An aspartate on one strand of a Bacteroidota nucleotidyltransferase was the most distinctive residue of this site, with a nanobody's CDR2 loop gathered around it. A helix nearby offered a tyrosine and a phenylalanine to the binder's framework and loops.

The target sequence: MELVYNKIGEINKVCKKYHISLLYVFGSILTNKYNDDSDIDFVVYFEEVPLLEYADNFFDFLNELELIFDKKIDLVSGKAMKNPYFIKEVERTKKLVYGHRNKEIIV

The starting nanobody: QVQLQESGGGLVQAGGSLRLSCAASGNLLRFNRMGWYRQAPGKEREFVAAILRRGSTLYADSVKGRFTISRDNAKNTVYLQMNSLKPEDTAVYYCASDDEDYWGQGTQVTVSS

Co-folded model of the target and the binder:
């Protein structure tokens, strides 16, 4: 989480630019096995946008995150998660980065 | 329509290895998140492993370090390499996409002590 926290100002700017409702991090970055070669995994929820803009906004946001972290990012659309067992695992491990509670980022 | 077919299950001694395969028809695997799930008798189906669209992997704590998920997009196939198998790994293993309508039929893995 320290890597994400150190970039929170840049993340907030990009999340506002692309109309992000909620951004979560999950996966190996939340474990003691994270290293410089590890990917960073995010779950994203967008505010309501026209359908034609969604794909471009998704990939542009992904590119911005890769620039911020200088790392490969796996970006998951929260609305596109459908498997209930996968969703359960992500929800068990995810941490909020942007959207509702800045206090969760500090923890 | 997309179909998923698991294979590679069987009976193995504790400490042994198996490699499960999940063959998909259609273009499902190239752009989807894929995973392995398992269900032992009398228990709820549980998450085992997933591989994300860009190759990041996730594992349940109970299998981390022993199991490896991988994908061959050219063959539309997802693999689960299972090493250091334990009797508690005995279950039916299912391959699934992130879409609930795309589950395989399952393959039985039995680990004897």
């Amino acid at each position: 989480m320290e890597l994400v926290y150190n970039k929170i100002g840049e993340i907030n700017k990009v999340c506002k630019k692309y109309h992000i409702s909620l951004l979560y991090v999950f996966g190996s970055i939340l474990t003691n096995k994270y290293n410089d070669d590890s990917d960073i995994d995010f779950v994203v929820y967008f505010e309501e946008v026209p359908l034609l803009e969604y794909a471009d906004n998704f990939f542009d946001f992904l590119n911005e995150l890769e620039l911020i972290f200088d790392k490969k990012i796996d970006l998951v659309s929260g609305k596109a998660m459908k498997n209930p067992y996968f969703i359960k695992e992500v929800e068990r491990t995810k941490k909020l980065v942007y959207g509702h509670r800045n206090k969760e980022i500090i923890v | 329509q997309v179909q998923l077919q698991e294979s590679g299950g069987g009976l193995v001694q504790a400490g042994g290895s198996l490699r499960l395969s999940c063959a998909a028809s259609g273009n499902l695997l190239r752009f989807n998140r894929m995973g392995w799930y398992r269900q032992a008798p009398g228990k709820e189906r549980e998450f085992v492993a997933a591989i994300l669209r860009r190759g990041s992997t996730l594992y349940a704590d109970s299998v981390k370090g022993r199991f490896t998920i991988s994908r061959d997009n050219a063959k539309n196939t997802v693999y689960l390499q299972m090493n250091s198998l334990k009797p508690e790994d005995t279950a039916v293993y299912y391959c699934a996409s992130d879409d609930e309508d795309y589950w395989g039929q399952g393959t039985q893995v039995t680990v004897s002590s």

That aspartate was the target's Asp74, and the aromatic pair was Tyr85 and Phe86; numbering runs sequentially along each chain, including the nanobody. All structures and effects described here were predicted by computation at the interface, and none was measured. Each round changed the baseline, meaning the best design up to that point.

## Round 1: Glu100

The binder received aspartate in place of Glu100, a CDR3 residue with no steady target contact. With this change installed, it was predicted to be a roughly equivalent binder, and the baseline stood. Asp100 only grazed the target's Lys82, so shortening the acid probably mattered little.

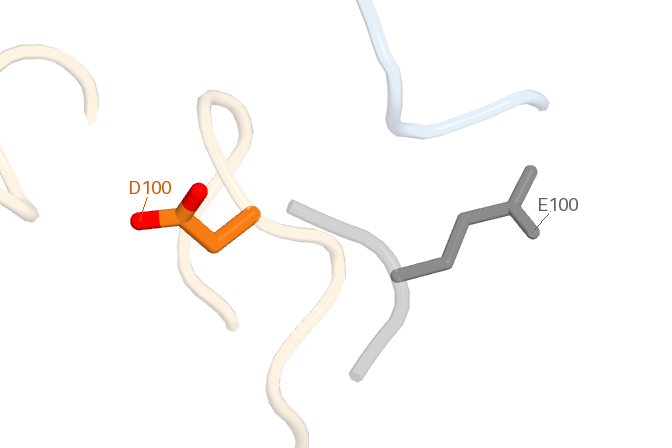
Aspartate in place of Glu100, with no target residue near enough to draw; close-ups show old side chains gray, new ones orange and target residues blue. Here and below, any dashes link polar atoms that lie close in one sampled model; the description keeps to bonds found in a majority of the models.

## Round 2: Leu58

Phenylalanine went in place of Leu58, which lay in CDR2 against the target's Phe26 and Phe86. Taken alone, the variant was expected to bind far less tightly than the baseline. It had no reliable pose. A rigid ring may have fitted poorly against aromatics that accommodated leucine.

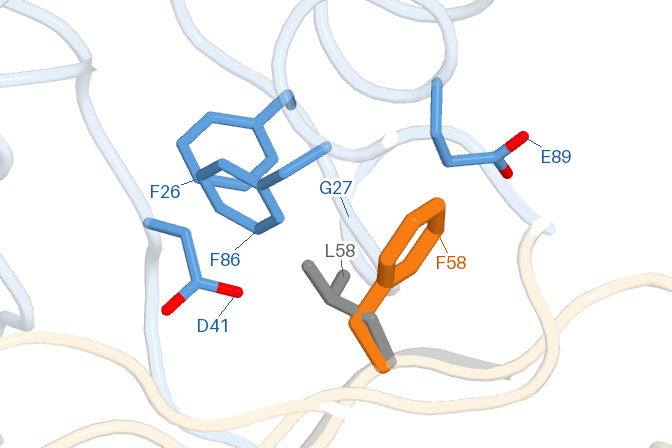
Phenylalanine in place of Leu58, overlaid on the baseline pose near target Phe26 and Phe86.

## Round 3: Leu52 and Leu58

This round put isoleucine in place of Leu52 and asparagine in place of Leu58. Both CDR2 leucines touched the target's Phe26 and Phe86, and Leu52 also met Asp41 and Asp74. Predicted affinity fell steeply, and the binder could not be placed with confidence. Altered branching at 52 or lost hydrophobic surface at 58 could have been responsible.

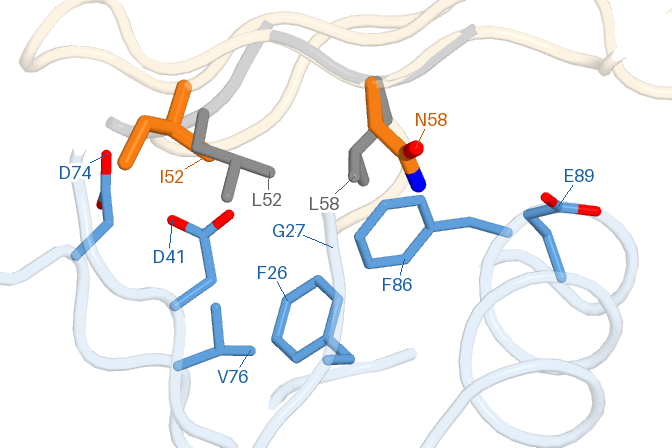
Isoleucine in place of Leu52 and asparagine in place of Leu58, overlaid on the baseline pose near target Phe26, Asp74 and Phe86.

## Round 4: Arg53 and Gly55

CDR2 took tyrosine in place of Arg53 and isoleucine in place of Gly55. The arginine had brushed the target's Asp74, to which the glycine backbone was hydrogen-bonded. According to the model, the pair decreased binding, and the pose was uncertain. Glycine permits backbone angles that isoleucine resists, so the turn may have been strained, though the tyrosine could also have contributed.

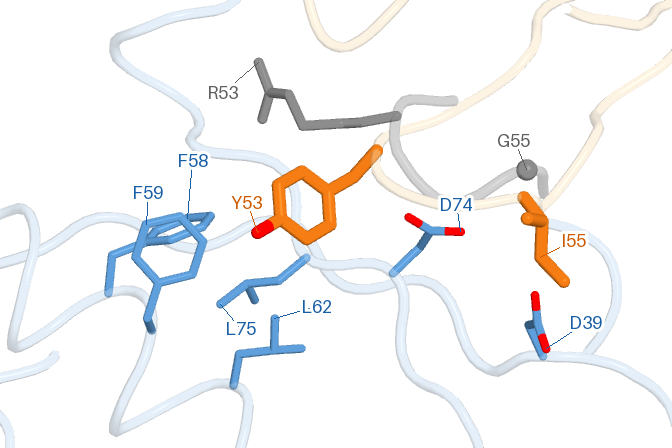
Tyrosine in place of Arg53 and isoleucine in place of Gly55, near target Asp39, Leu62 and Asp74.

## Round 5: Leu52 and Asp98

Isoleucine in place of Leu52 was paired with tyrosine in place of Asp98. The leucine sat among the target's Phe26, Asp41, Asp74 and Phe86, while the CDR3 aspartate hydrogen-bonded to the backbone of Asn83. With both installed, the binder was predicted to be far inferior. No dependable pose emerged. Tyrosine may have crowded the target backbone, but isoleucine, never tested alone, remained a suspect too.

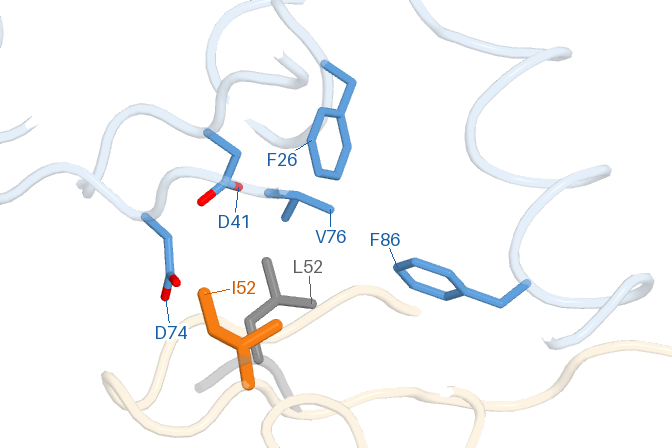
Isoleucine in place of Leu52, overlaid on the baseline pose near target Phe26, Asp41 and Asp74.

## Round 6: Arg54 and Asp99

The changes were serine in place of Arg54 and glutamine in place of Asp99. Arg54 formed a salt bridge with the target's Glu66, lay against Lys72, and hydrogen-bonded to Asp74 and the Ile73 backbone; Asp99 scarcely reached Lys82. This variant was expected to bind much less tightly. Its placement was unresolved. Serine lacks arginine's reach and charge, making it the likelier cause, although neither change was isolated.

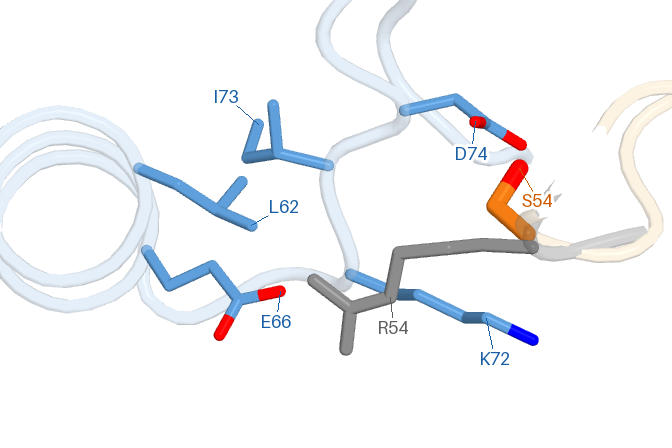
Serine in place of Arg54, overlaid on the baseline pose near target Glu66, Lys72 and Asp74.

## Round 7: Arg33 and Leu58

The binder carried tyrosine in place of Arg33 and lysine in place of Leu58. The CDR1 arginine had rested on the target's Val76 and Phe86, and the leucine on Phe26 and Phe86. Computed affinity dropped sharply, with no trustworthy pose. A bulky ring and a new charge flanking Phe86 could each have disturbed that nonpolar patch.

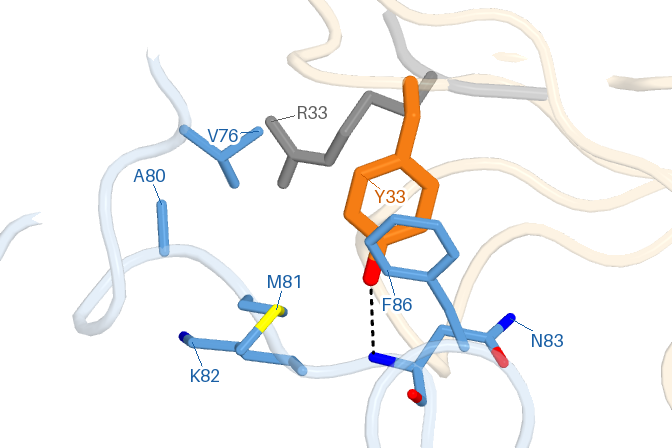
Tyrosine in place of Arg33, near target Val76, Met81 and Phe86.

## Round 8: Gly55 and Asp98

Aspartate went in place of Gly55 and glutamate in place of Asp98, residues hydrogen-bonded to the target's Asp74 and Asn83 respectively. In the model, these changes weakened binding and left the pose in doubt. The new aspartate may have been repelled by Asp74, or the longer glutamate may have overshot the Asn83 backbone.

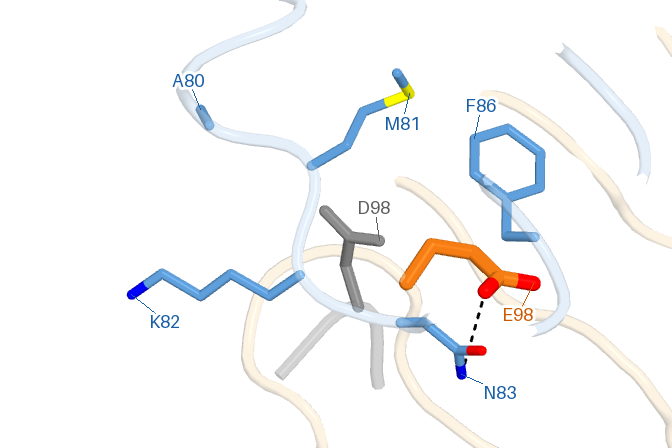
Glutamate in place of Asp98, near target Lys82, Asn83 and Phe86.

## Round 9: Arg54 and Ser56

This round introduced histidine in place of Arg54, the salt-bridge partner of the target's Glu66, and arginine in place of Ser56, which hydrogen-bonded to Asp41 and Asp74. The resulting binder was predicted to be much poorer, and its pose was unreliable. Histidine probably could not sustain the salt bridge, and arginine, despite its complementary charge, may have been too large for serine's position.

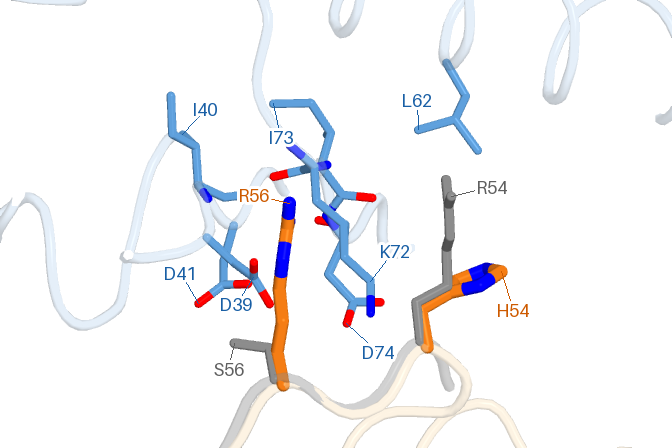
Histidine in place of Arg54 and arginine in place of Ser56, overlaid on the baseline pose near target Asp41, Lys72 and Asp74.

## Round 10: Arg33 and Ser97

Alanine in place of Arg33 came with glycine in place of Ser97. The arginine had touched the target's Val76 and Phe86, while the CDR3 serine only skimmed Asn83. The variant was expected to bind more tightly and became the baseline. Ala33 kept the Phe86 contact, and Gly97 still skimmed Asn83. The binder's Asn32 now reached Val76, and its Trp103 reached Asn83. Removing a long, charged side chain may have let the surfaces settle closer, though the two changes were not separated.

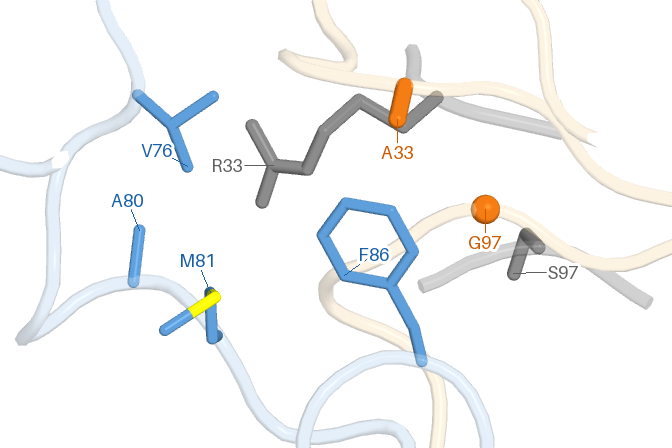
Alanine in place of Arg33 and glycine in place of Ser97, with target Val76, Met81 and Phe86.

## Round 11: Asp98

Serine went in place of Asp98, which by now formed backbone-to-backbone hydrogen bonds with the target's Lys82 and Asn83 and leaned on Phe86. Predicted affinity rose, and the change was carried forward. Ser98 preserved these contacts, while the binder's Asn32 gained a hydrogen bond to the backbone of target Ser77. A small neutral side chain was probably easier to bury beside Phe86 than a carboxylate.

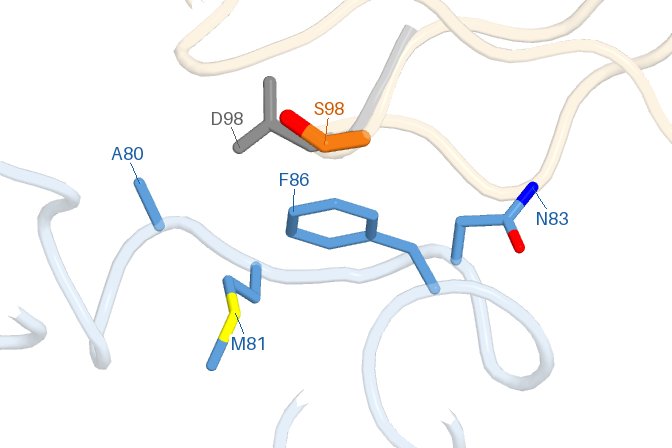
Serine in place of Asp98, near target Met81, Asn83 and Phe86.

## Round 12: Leu28 and Gly97

The binder took isoleucine in place of Leu28, a CDR1 residue without steady target contact, and serine in place of Gly97, which lightly touched the target's Asn83. According to the model, binding increased, and both changes joined the baseline. Ile28 stayed clear of the target, while the restored Ser97 made a backbone hydrogen bond to Asn83. Serine may have steadied CDR3, although an indirect effect of isoleucine could not be excluded. The result also hinted that round 10 owed more to alanine than to glycine.

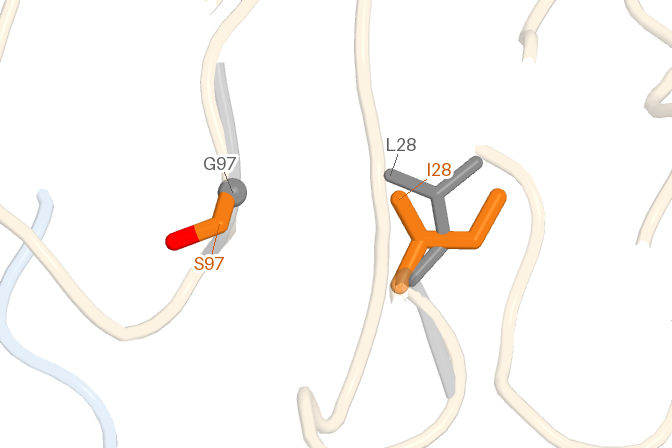
Isoleucine in place of Leu28 and serine in place of Gly97, with no target residue near enough to draw.

## Round 13: Leu52 and Arg54

Lysine went in place of Leu52, now resting on the target's Asp41 and Asp74, and leucine in place of Arg54, still paired with Glu66. With these installed, the binder was predicted to be far inferior. No pose was convincing. Leucine could not form the salt bridge, and any attraction between lysine and the aspartates apparently failed to compensate.

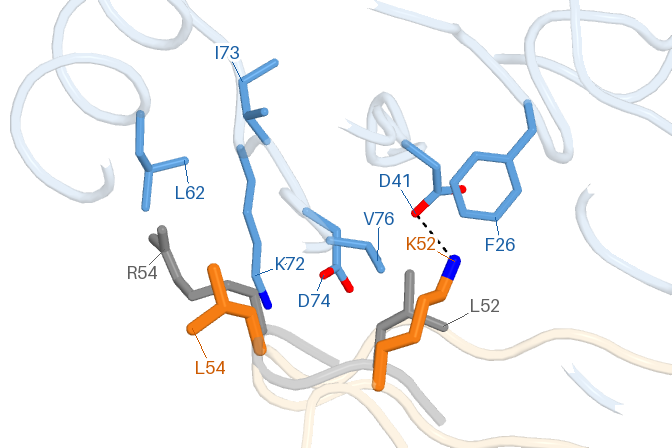
Lysine in place of Leu52 and leucine in place of Arg54, near target Asp41, Lys72 and Asp74.

## Round 14: Leu52

The sole change was proline in place of Leu52, the neighbor of target Asp41 and Asp74. Taken alone, it was expected to loosen binding greatly, and the complex had no secure pose. Proline restricts the backbone and lacks an amide hydrogen, so it may have distorted the loop that gripped Asp74.

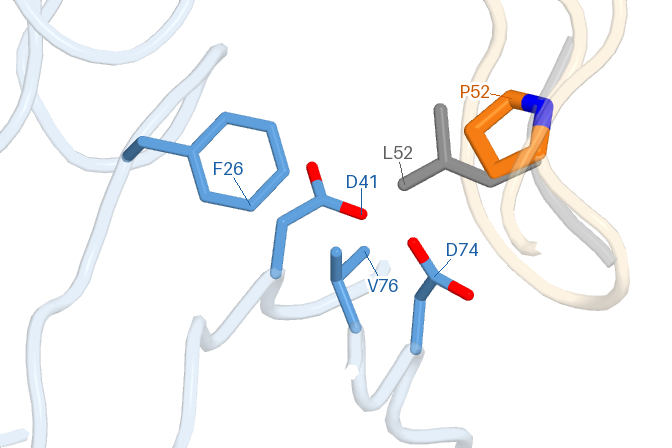
Proline in place of Leu52, near target Phe26, Asp41 and Asp74.

## Round 15: Leu52 and Ser98

Histidine in place of Leu52 accompanied valine in place of Ser98. The leucine had met the target's Asp41 and Asp74, and the serine had paired with the Lys82 and Asn83 backbone beside Phe86. Modelled affinity declined heavily, and the pose was indeterminate. Either a polar ring at 52 or a branched side chain at 98 might have spoiled the fit.

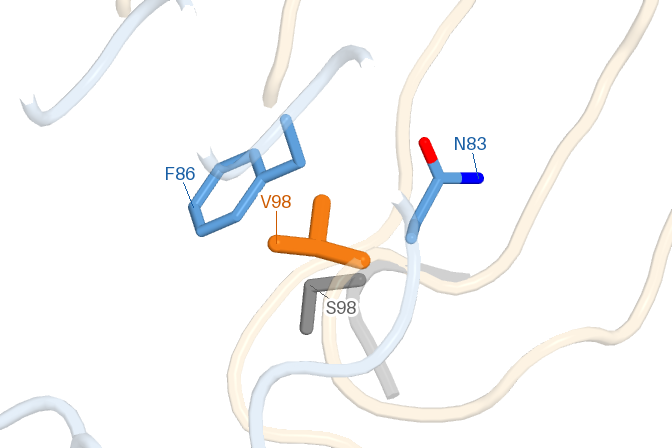
Valine in place of Ser98, overlaid on the baseline pose near target Asn83 and Phe86.

## Round 16: Ser98

Threonine went in place of Ser98, the partner of target Lys82, Asn83 and Phe86. According to the model, this greatly decreased binding. Thr98 retained those contacts, but the binder's Asp99 lost the target's Ala80, and its Asp101 lost Pro84. The extra methyl group may have displaced the adjoining part of CDR3.

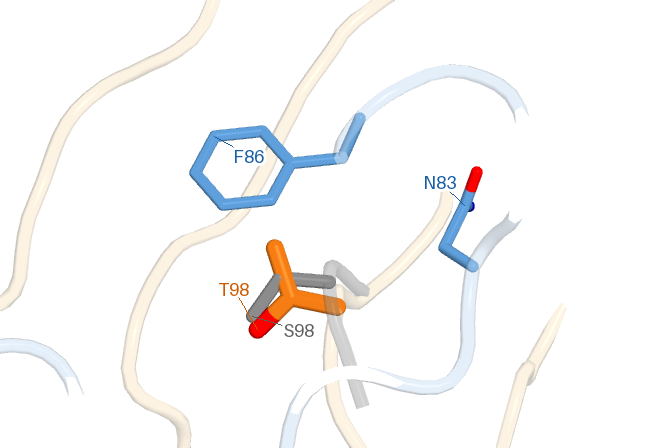
Threonine in place of Ser98, near target Asn83 and Phe86.

## Round 17: Ser98

Glycine went in place of Ser98, which lay on the target's Phe86 and bonded to the Lys82 and Asn83 backbone. With glycine installed, the binder was predicted to be much weaker. Gly98 kept only the Asn83 bond, and the contacts from binder Asp99 and Asp101 to target Ala80 and Pro84 vanished. Without a side chain here, the loop probably lost both packing and rigidity.

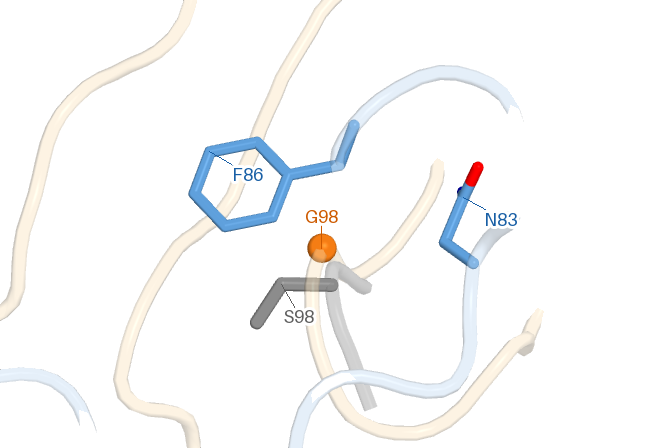
Glycine in place of Ser98, near target Asn83 and Phe86.

## What the predictions favored

The best design came from round 12, with isoleucine in place of Leu28, alanine in place of Arg33 and serine in place of Asp98. It had a confidently modelled interface and was predicted to bind far better than the start.

Its sequence: QVQLQESGGGLVQAGGSLRLSCAASGNILRFNAMGWYRQAPGKEREFVAAILRRGSTLYADSVKGRFTISRDNAKNTVYLQMNSLKPEDTAVYYCASSDEDYWGQGTQVTVSS

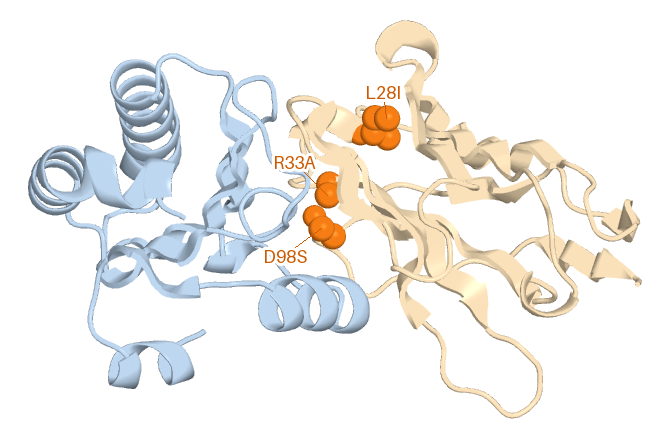
The final complex, with the target pale blue, the binder pale orange and side chains differing from the start as orange spheres.

The predictions favored leaving CDR2 intact around the target's Asp74, which the backbone of binder residues 53 to 56 hydrogen-bonded. That meant leucine at 52, a long cation at 54 for Glu66, glycine at 55, a small hydroxyl at 56 for Asp41, and leucine at 58 against Phe26. Most of these preferences rested on paired changes. The framework's Tyr37, Arg45 and Trp103 covered the target's Tyr85, and Phe47 met Glu89, but none was varied.

Around the target's Phe86 and Asn83, the models favored small residues: alanine at binder position 33, serine at 97 and, most clearly, serine at 98. They disfavored charge, bulk, branching or glycine at 98, proline at 52, phenylalanine at 58, and changes that gave up the salt bridge from Arg54.